# Fitting a helical minibinder to a Sphingomonas thioredoxin-domain protein

A site that mixes exposed hydrophobic groups with positive charges asks a binder to cover nonpolar surface without stranding polar groups. The target, a thioredoxin domain-containing protein from Sphingomonas, poses this problem with helices rich in alanine and arginine beside loops bearing leucine, proline and glycine.

Target sequence: MLIPLLLAVVIPASSAQPLSPAEGPLAGPAVVVLWASWCASCQAEIARLPRLAAAAAPLPVRTLAIDPPALARRTLVARGQSVQGAYADGRPPRAVLDQWGGAGSALPVAVALDRNGKVCGRKLGLLGTDQLKQWAARCRK

Starting binder: NEEFNFMKERFFKFSESALDSVIEQGKDMSGDDREEALMAAKKFLVFLFVDFVMPNPENISEEELKEMEERLQKILESY

Backbone model:
Amino acid sequence: MLIPLLLAVVIPASSAQPLSPAEGPLAGPAVVVLWASWCASCQAEIARLPRLAAAAAPLPVRTLAIDPPALARRTLVARGQSVQGAYADGRPPRAVLDQWGGAGSALPVAVALDRNGKVCGRKLGLLGTDQLKQWAARCRK
Amino acid sequence: NEEFNFMKERFFKFSESALDSVIEQGKDMSGDDREEALMAAKKFLVFLFVDFVMPNPENISEEELKEMEERLQKILESY
């Protein structure tokens, strides 16, 4: 009896790819802000990233596009936004959103990861600075 | 033309829907955070308006462009 090679393969929990070649894998502790090119409220959040980063300190703030990586990169560049700390997944957008935001969730979504990469907090809707300060206190470990 | 008018109406419907969503999705933020998010959304919609118009400038009369600009301004001012 042959055991198929595929039965032993475990797909990594995160398939997020950095949009900058200088970035490493998406890792905690971090705040991860999900977005799509068609999501206007998500773009409003990305435009506020410096203020969000100040509130989240010392947690870094990362973005995760649910668009394909090439579209996500083009979108950020076209809008004059940094690709540093930006990620995208290659899977269908529904699958990415279900993984990060929970089944049936909708943008905007943000997630805090602890130092072990486990979800420490999740917010459906836009992020306020108060929420980020709470995550910085709770999720840095 | 009919395709352009369809896309135009979709853009304005999207614009109103997007601003409504920012208000709803930001209800639990501080007033300063809400004001900043709303302003960022308005700037994004202006950017999208430019993107919508710029690829096809010869398909838009000066009169129609002015009407579209005024319509967008009215939407942004109402929020």

Two binder helices and their connecting loop face the site. Each mutant is made from, and compared with, the best design so far, called the parent. All structures and outcomes are predictions about the interface, untested by experiment.

## D33L + A40W

In the binder's second helix, Asp33 forms salt bridges with target Arg48 and Arg51 and hydrogen bonds with Thr129, while binder Ala40 touches target Ala44. The double mutant ranks far lower and has no reliable pose. Lost polar bonds, added bulk or both could be responsible.

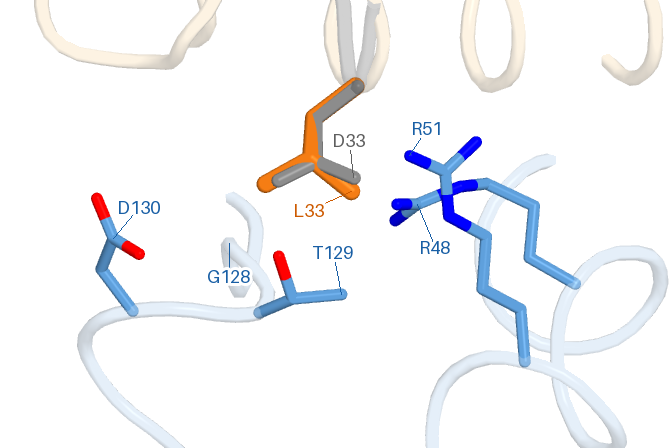
D33L overlaid on the parent's pose near target Arg48, Arg51 and Thr129, with the old side chain gray, the new orange and target residues blue. In every panel, a dashed line is a polar contact in that particular model; the text counts only contacts that most of the models share.

## Q25E + M29L

Binder Gln25, in the first helix, touches target Pro108, Gly125 and Leu126, sharing a backbone hydrogen bond with the last. Met29, in the binder's loop, lies along target Leu126, Leu127 and Gly128. Predicted binding is improved, and this mutant becomes the parent.

Glu25 keeps the backbone bond and the packing with target Pro108 and Leu126, while Leu29 touches only Leu126. The second helix gains contacts with target Arg48 and Arg79 and loses others with target Ala40 and Ala44. The binder may sit better overall, but neither edit can be credited alone.

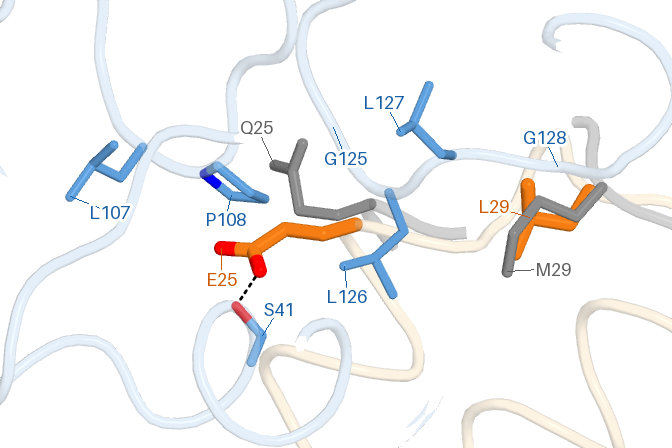
Q25E + M29L near target Ser41, Pro108 and Leu126.

## R10Q

Arg10, in the binder's first helix, has no persistent target contact. The edit is predicted to be harmless. Glutamine also finds no partner, suggesting that this position lies outside the interface.

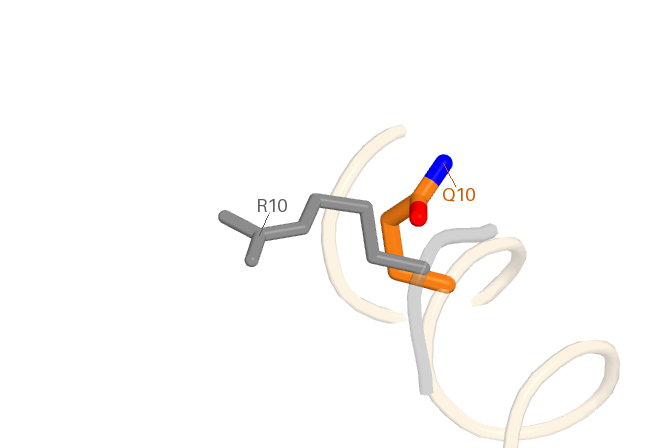
R10Q, with no target residue near enough to draw.

## L29H

Binder Leu29 rests against target Leu126. Histidine is predicted to be very harmful, and the binder cannot be placed reliably. A polar ring probably suits this hydrophobic contact poorly.

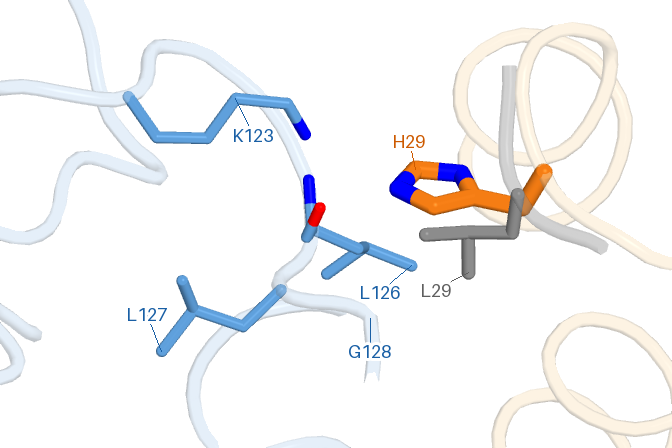
L29H overlaid on the parent's pose near target Lys123 and Leu126.

## L48S

Leu48, in the binder's second helix, leans on target Arg79. With serine, predicted binding is essentially unchanged, and the parent stays. Ser48 hardly reaches the arginine, so this packing appears dispensable.

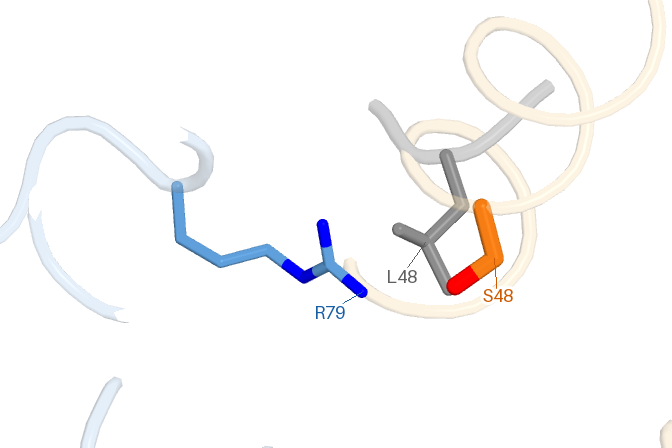
L48S near target Arg79.

## L29A

This edit shortens the binder's loop leucine, which contacts target Leu126. The mutant ranks far lower. No dependable pose emerges, plausibly because a methyl group cannot cover the surface that leucine does.

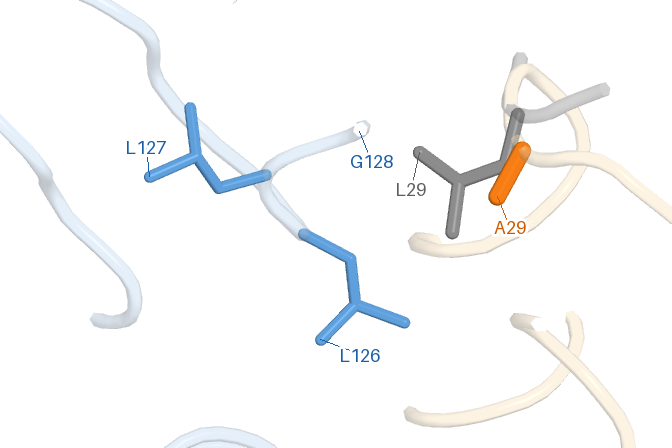
L29A near target Leu126, Leu127 and Gly128.

## A18F

Ala18, in the binder's first helix, touches target Ala40. Phenylalanine is predicted to stabilize the complex and is carried forward. The ring reaches target Ala40 and Ser41, although binder Val22 and Leu48 lose their respective contacts with target Ser41 and Arg79. Small target residues probably leave room that a larger hydrophobic group can usefully fill.

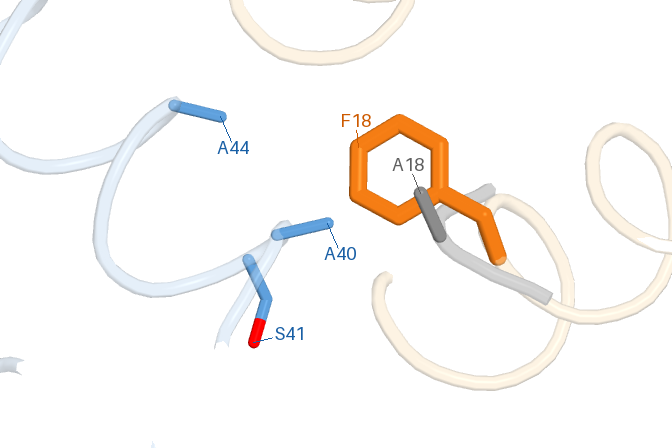
A18F near target Ala40, Ser41 and Ala44.

## D33I

In this parent, binder Asp33 sits against target Gly128 and Thr129, hydrogen bonding to the threonine's backbone and side chain. Isoleucine greatly reduces predicted binding, leaving no trustworthy pose. Its hydrocarbon side chain cannot accept hydrogen bonds, which likely explains the loss.

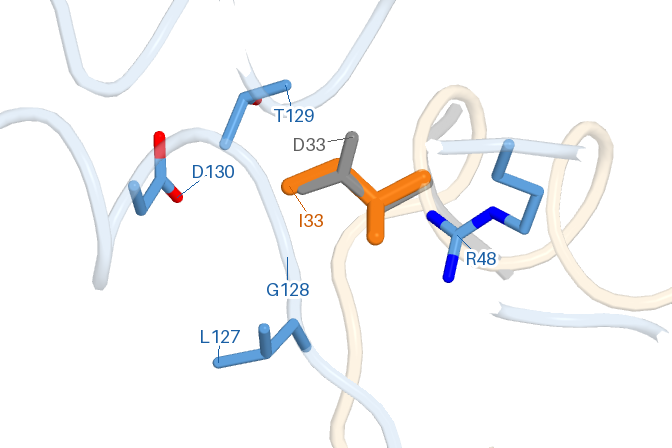
D33I overlaid on the parent's pose near target Arg48, Gly128 and Thr129.

## F44W

Phe44, in the binder's second helix, spans target Ala40, Gln43, Ala44 and Arg79. The mutant ranks about level and is not adopted. Tryptophan trades target Ala40 for Ala47 and keeps the rest, suggesting that either ring covers this patch adequately.

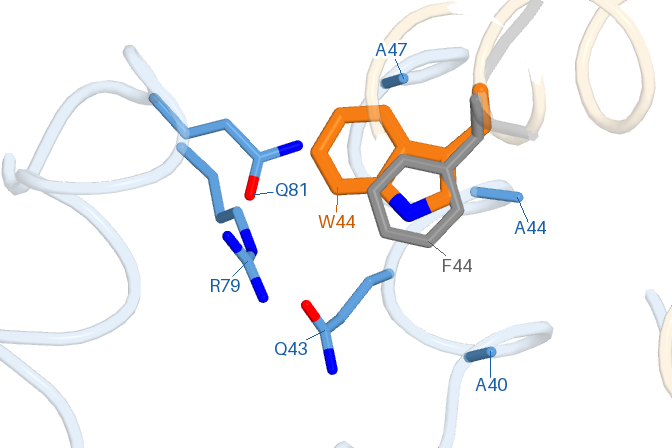
F44W near target Gln43, Ala44, Ala47 and Arg79.

## F44K

Lysine replaces the same binder ring, which lies between the target's alanines and Arg79. The edit is predicted to destabilize the complex. Lys44 touches only target Gln43, and binder Phe47 loses contact with target Arg79. A slender cation probably covers less surface and may be repelled by the arginine.

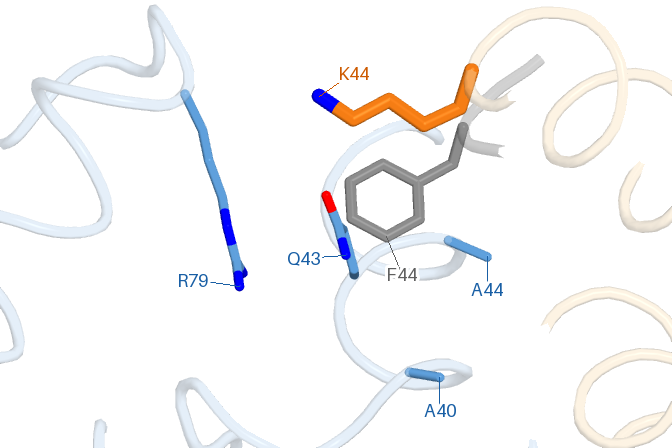
F44K near target Ala40, Gln43, Ala44 and Arg79.

## L29W

Binder Leu29, in contact with target Leu126, becomes tryptophan. Predicted binding is sharply reduced. The indole reaches target Leu126, Leu127 and Gly128, and binder Asp33 gains a salt bridge with target Arg48. However, binder Asp28 loses its bridge to target Lys123. Binder Glu25 leaves target Pro108, and its backbone-to-backbone bond with Leu126 gives way to a different hydrogen bond to that backbone. The ring seems to win its contacts by displacing its neighbours.

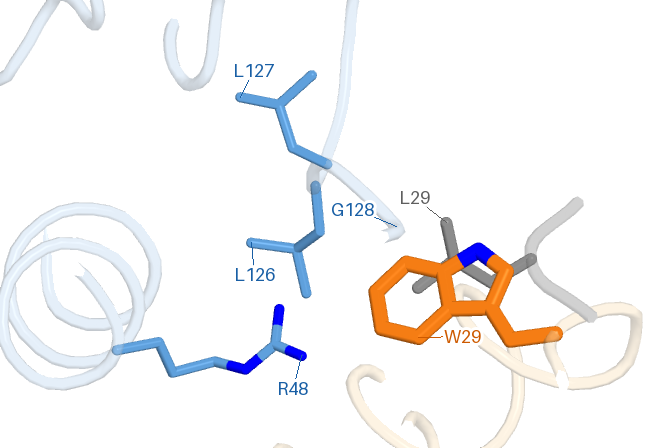
L29W near target Arg48, Leu126, Leu127 and Gly128.

## A40D

Binder Ala40 lies against target Arg48. Aspartate is predicted to be strongly harmful, even though it forms a salt bridge with that arginine. Binder Ala37 loses its own contact with Arg48, and disturbed packing or the cost of burying a charge may outweigh the new pairing.

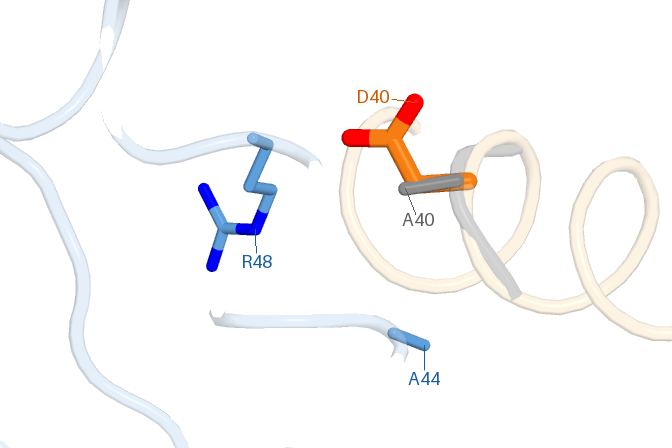
A40D near target Ala44 and Arg48.

## F18M

Binder Phe18 covers target Ala40 and Ser41. Methionine leaves predicted binding about the same, so phenylalanine stays. Met18 touches target Ala40 and Ala44, and binder Phe44 gains target Ala47. Hydrophobic bulk seems to matter more here than aromaticity.

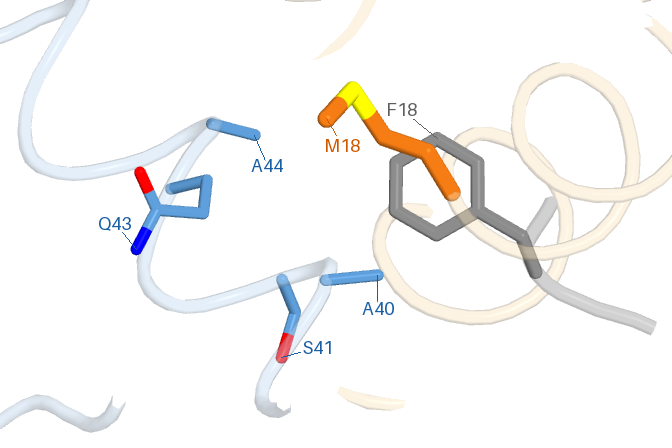
F18M near target Ala40, Ser41 and Ala44.

## A37Q

Ala37, in the binder's second helix, abuts target Arg48. The glutamine mutant ranks much lower, and its placement is uncertain. There may be too little room beside the arginine for a longer side chain.

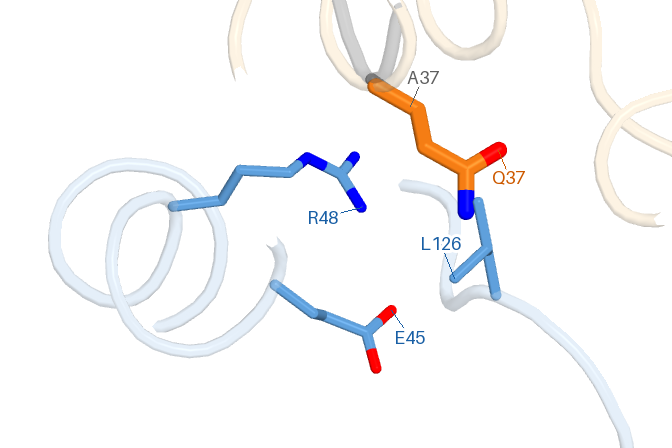
A37Q overlaid on the parent's pose near target Glu45, Arg48 and Leu126.

## D33H

Histidine replaces binder Asp33, the hydrogen-bond partner of target Thr129. It is predicted to destabilize the complex severely, and no clear pose results. Polarity alone apparently cannot substitute for a compact, negatively charged acceptor.

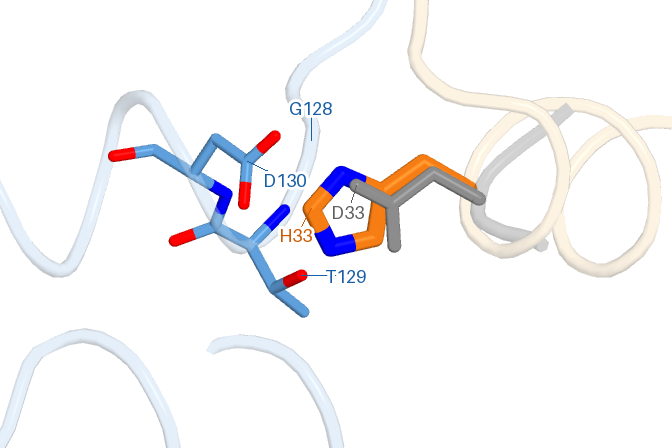
D33H overlaid on the parent's pose near target Gly128, Thr129 and Asp130.

## L29F

Phenylalanine takes the place of binder Leu29 against target Leu126. Predicted binding is greatly reduced, with no convincing arrangement of the complex. Since both residues are hydrophobic, size and shape are the likely cause.

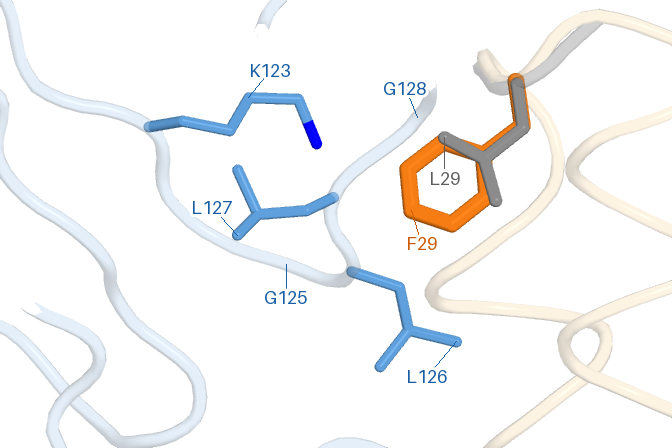
L29F overlaid on the parent's pose near target Lys123, Gly125 and Leu126.

## E25M + A40D

Binder Glu25 hydrogen bonds with target Ser41 and the Leu126 backbone and touches Pro108, while binder Ala40 meets target Arg48. Together the edits are predicted to be very harmful, and the pose is unresolved. A40D is already strongly unfavorable alone, so the effect of methionine remains unknown.

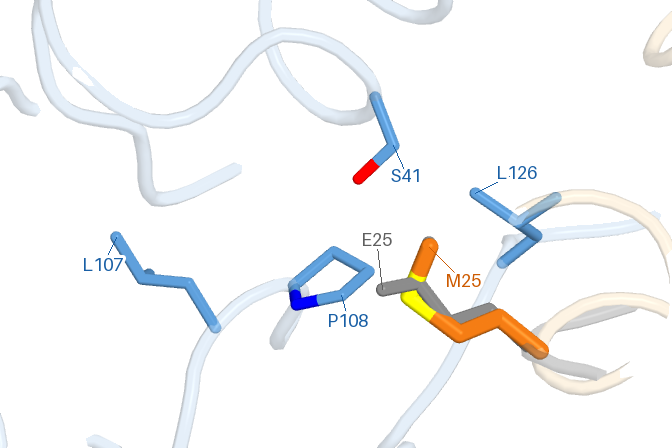
E25M near target Ser41, Pro108 and Leu126.

## F47D

Phe47, in the binder's second helix, rests on target Arg79. Aspartate is predicted to be helpful and is kept. Asp47 itself only grazes the arginine, but binder Asp51 now forms a salt bridge with it. Removing the ring and adding negative charge may let Arg79 settle toward this partner.

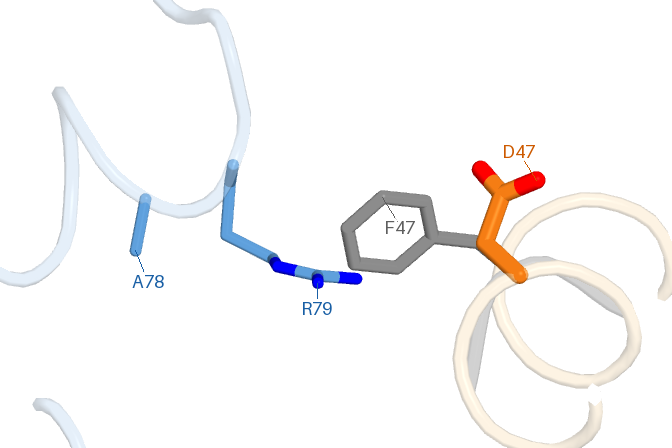
F47D near target Ala78 and Arg79.

## Q25E + M29L + A18F + F47D

The best design carries these edits, ranks far higher than the start and has a confidently predicted interface.

Final binder: NEEFNFMKERFFKFSESFLDSVIEEGKDLSGDDREEALMAAKKFLVDLFVDFVMPNPENISEEELKEMEERLQKILESY

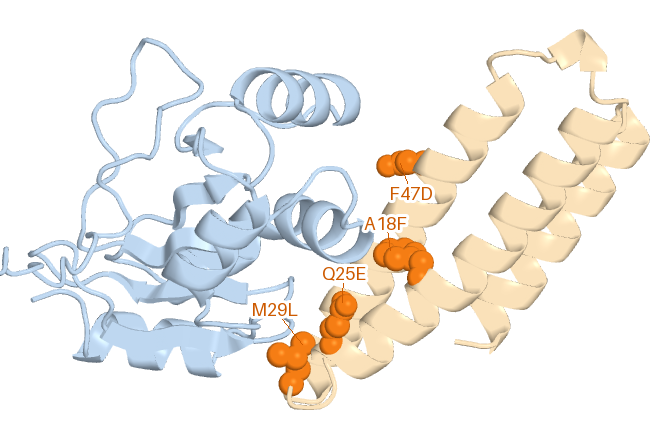
The final complex, with the target pale blue, the binder pale orange and side chains that differ from the start as orange spheres.

Along the target loop from Leu126 to Thr129, the predictions favor a precise fit. Binder position 29 suits leucine, a medium-sized aliphatic residue, and disfavors alanine and aromatic rings. Position 33 favors aspartate, bonded to target Thr129, over isoleucine or histidine. The backbone bond from binder Glu25 to target Leu126 and the bridge from binder Asp28 to target Lys123 also appear worth preserving.

Over target Ala40 to Ala44, the predictions allow more choice among large hydrophobic groups: phenylalanine or methionine at binder position 18, and phenylalanine or tryptophan, rather than lysine, at 44.

Around the target's arginines, they favor acids at binder positions 47 and 51 near Arg79, and binder Glu36 remains paired with Arg48 and Arg51. Binder positions 37 and 40, directly against target Arg48, are best left as alanine, avoiding longer or charged side chains even where a salt bridge can form.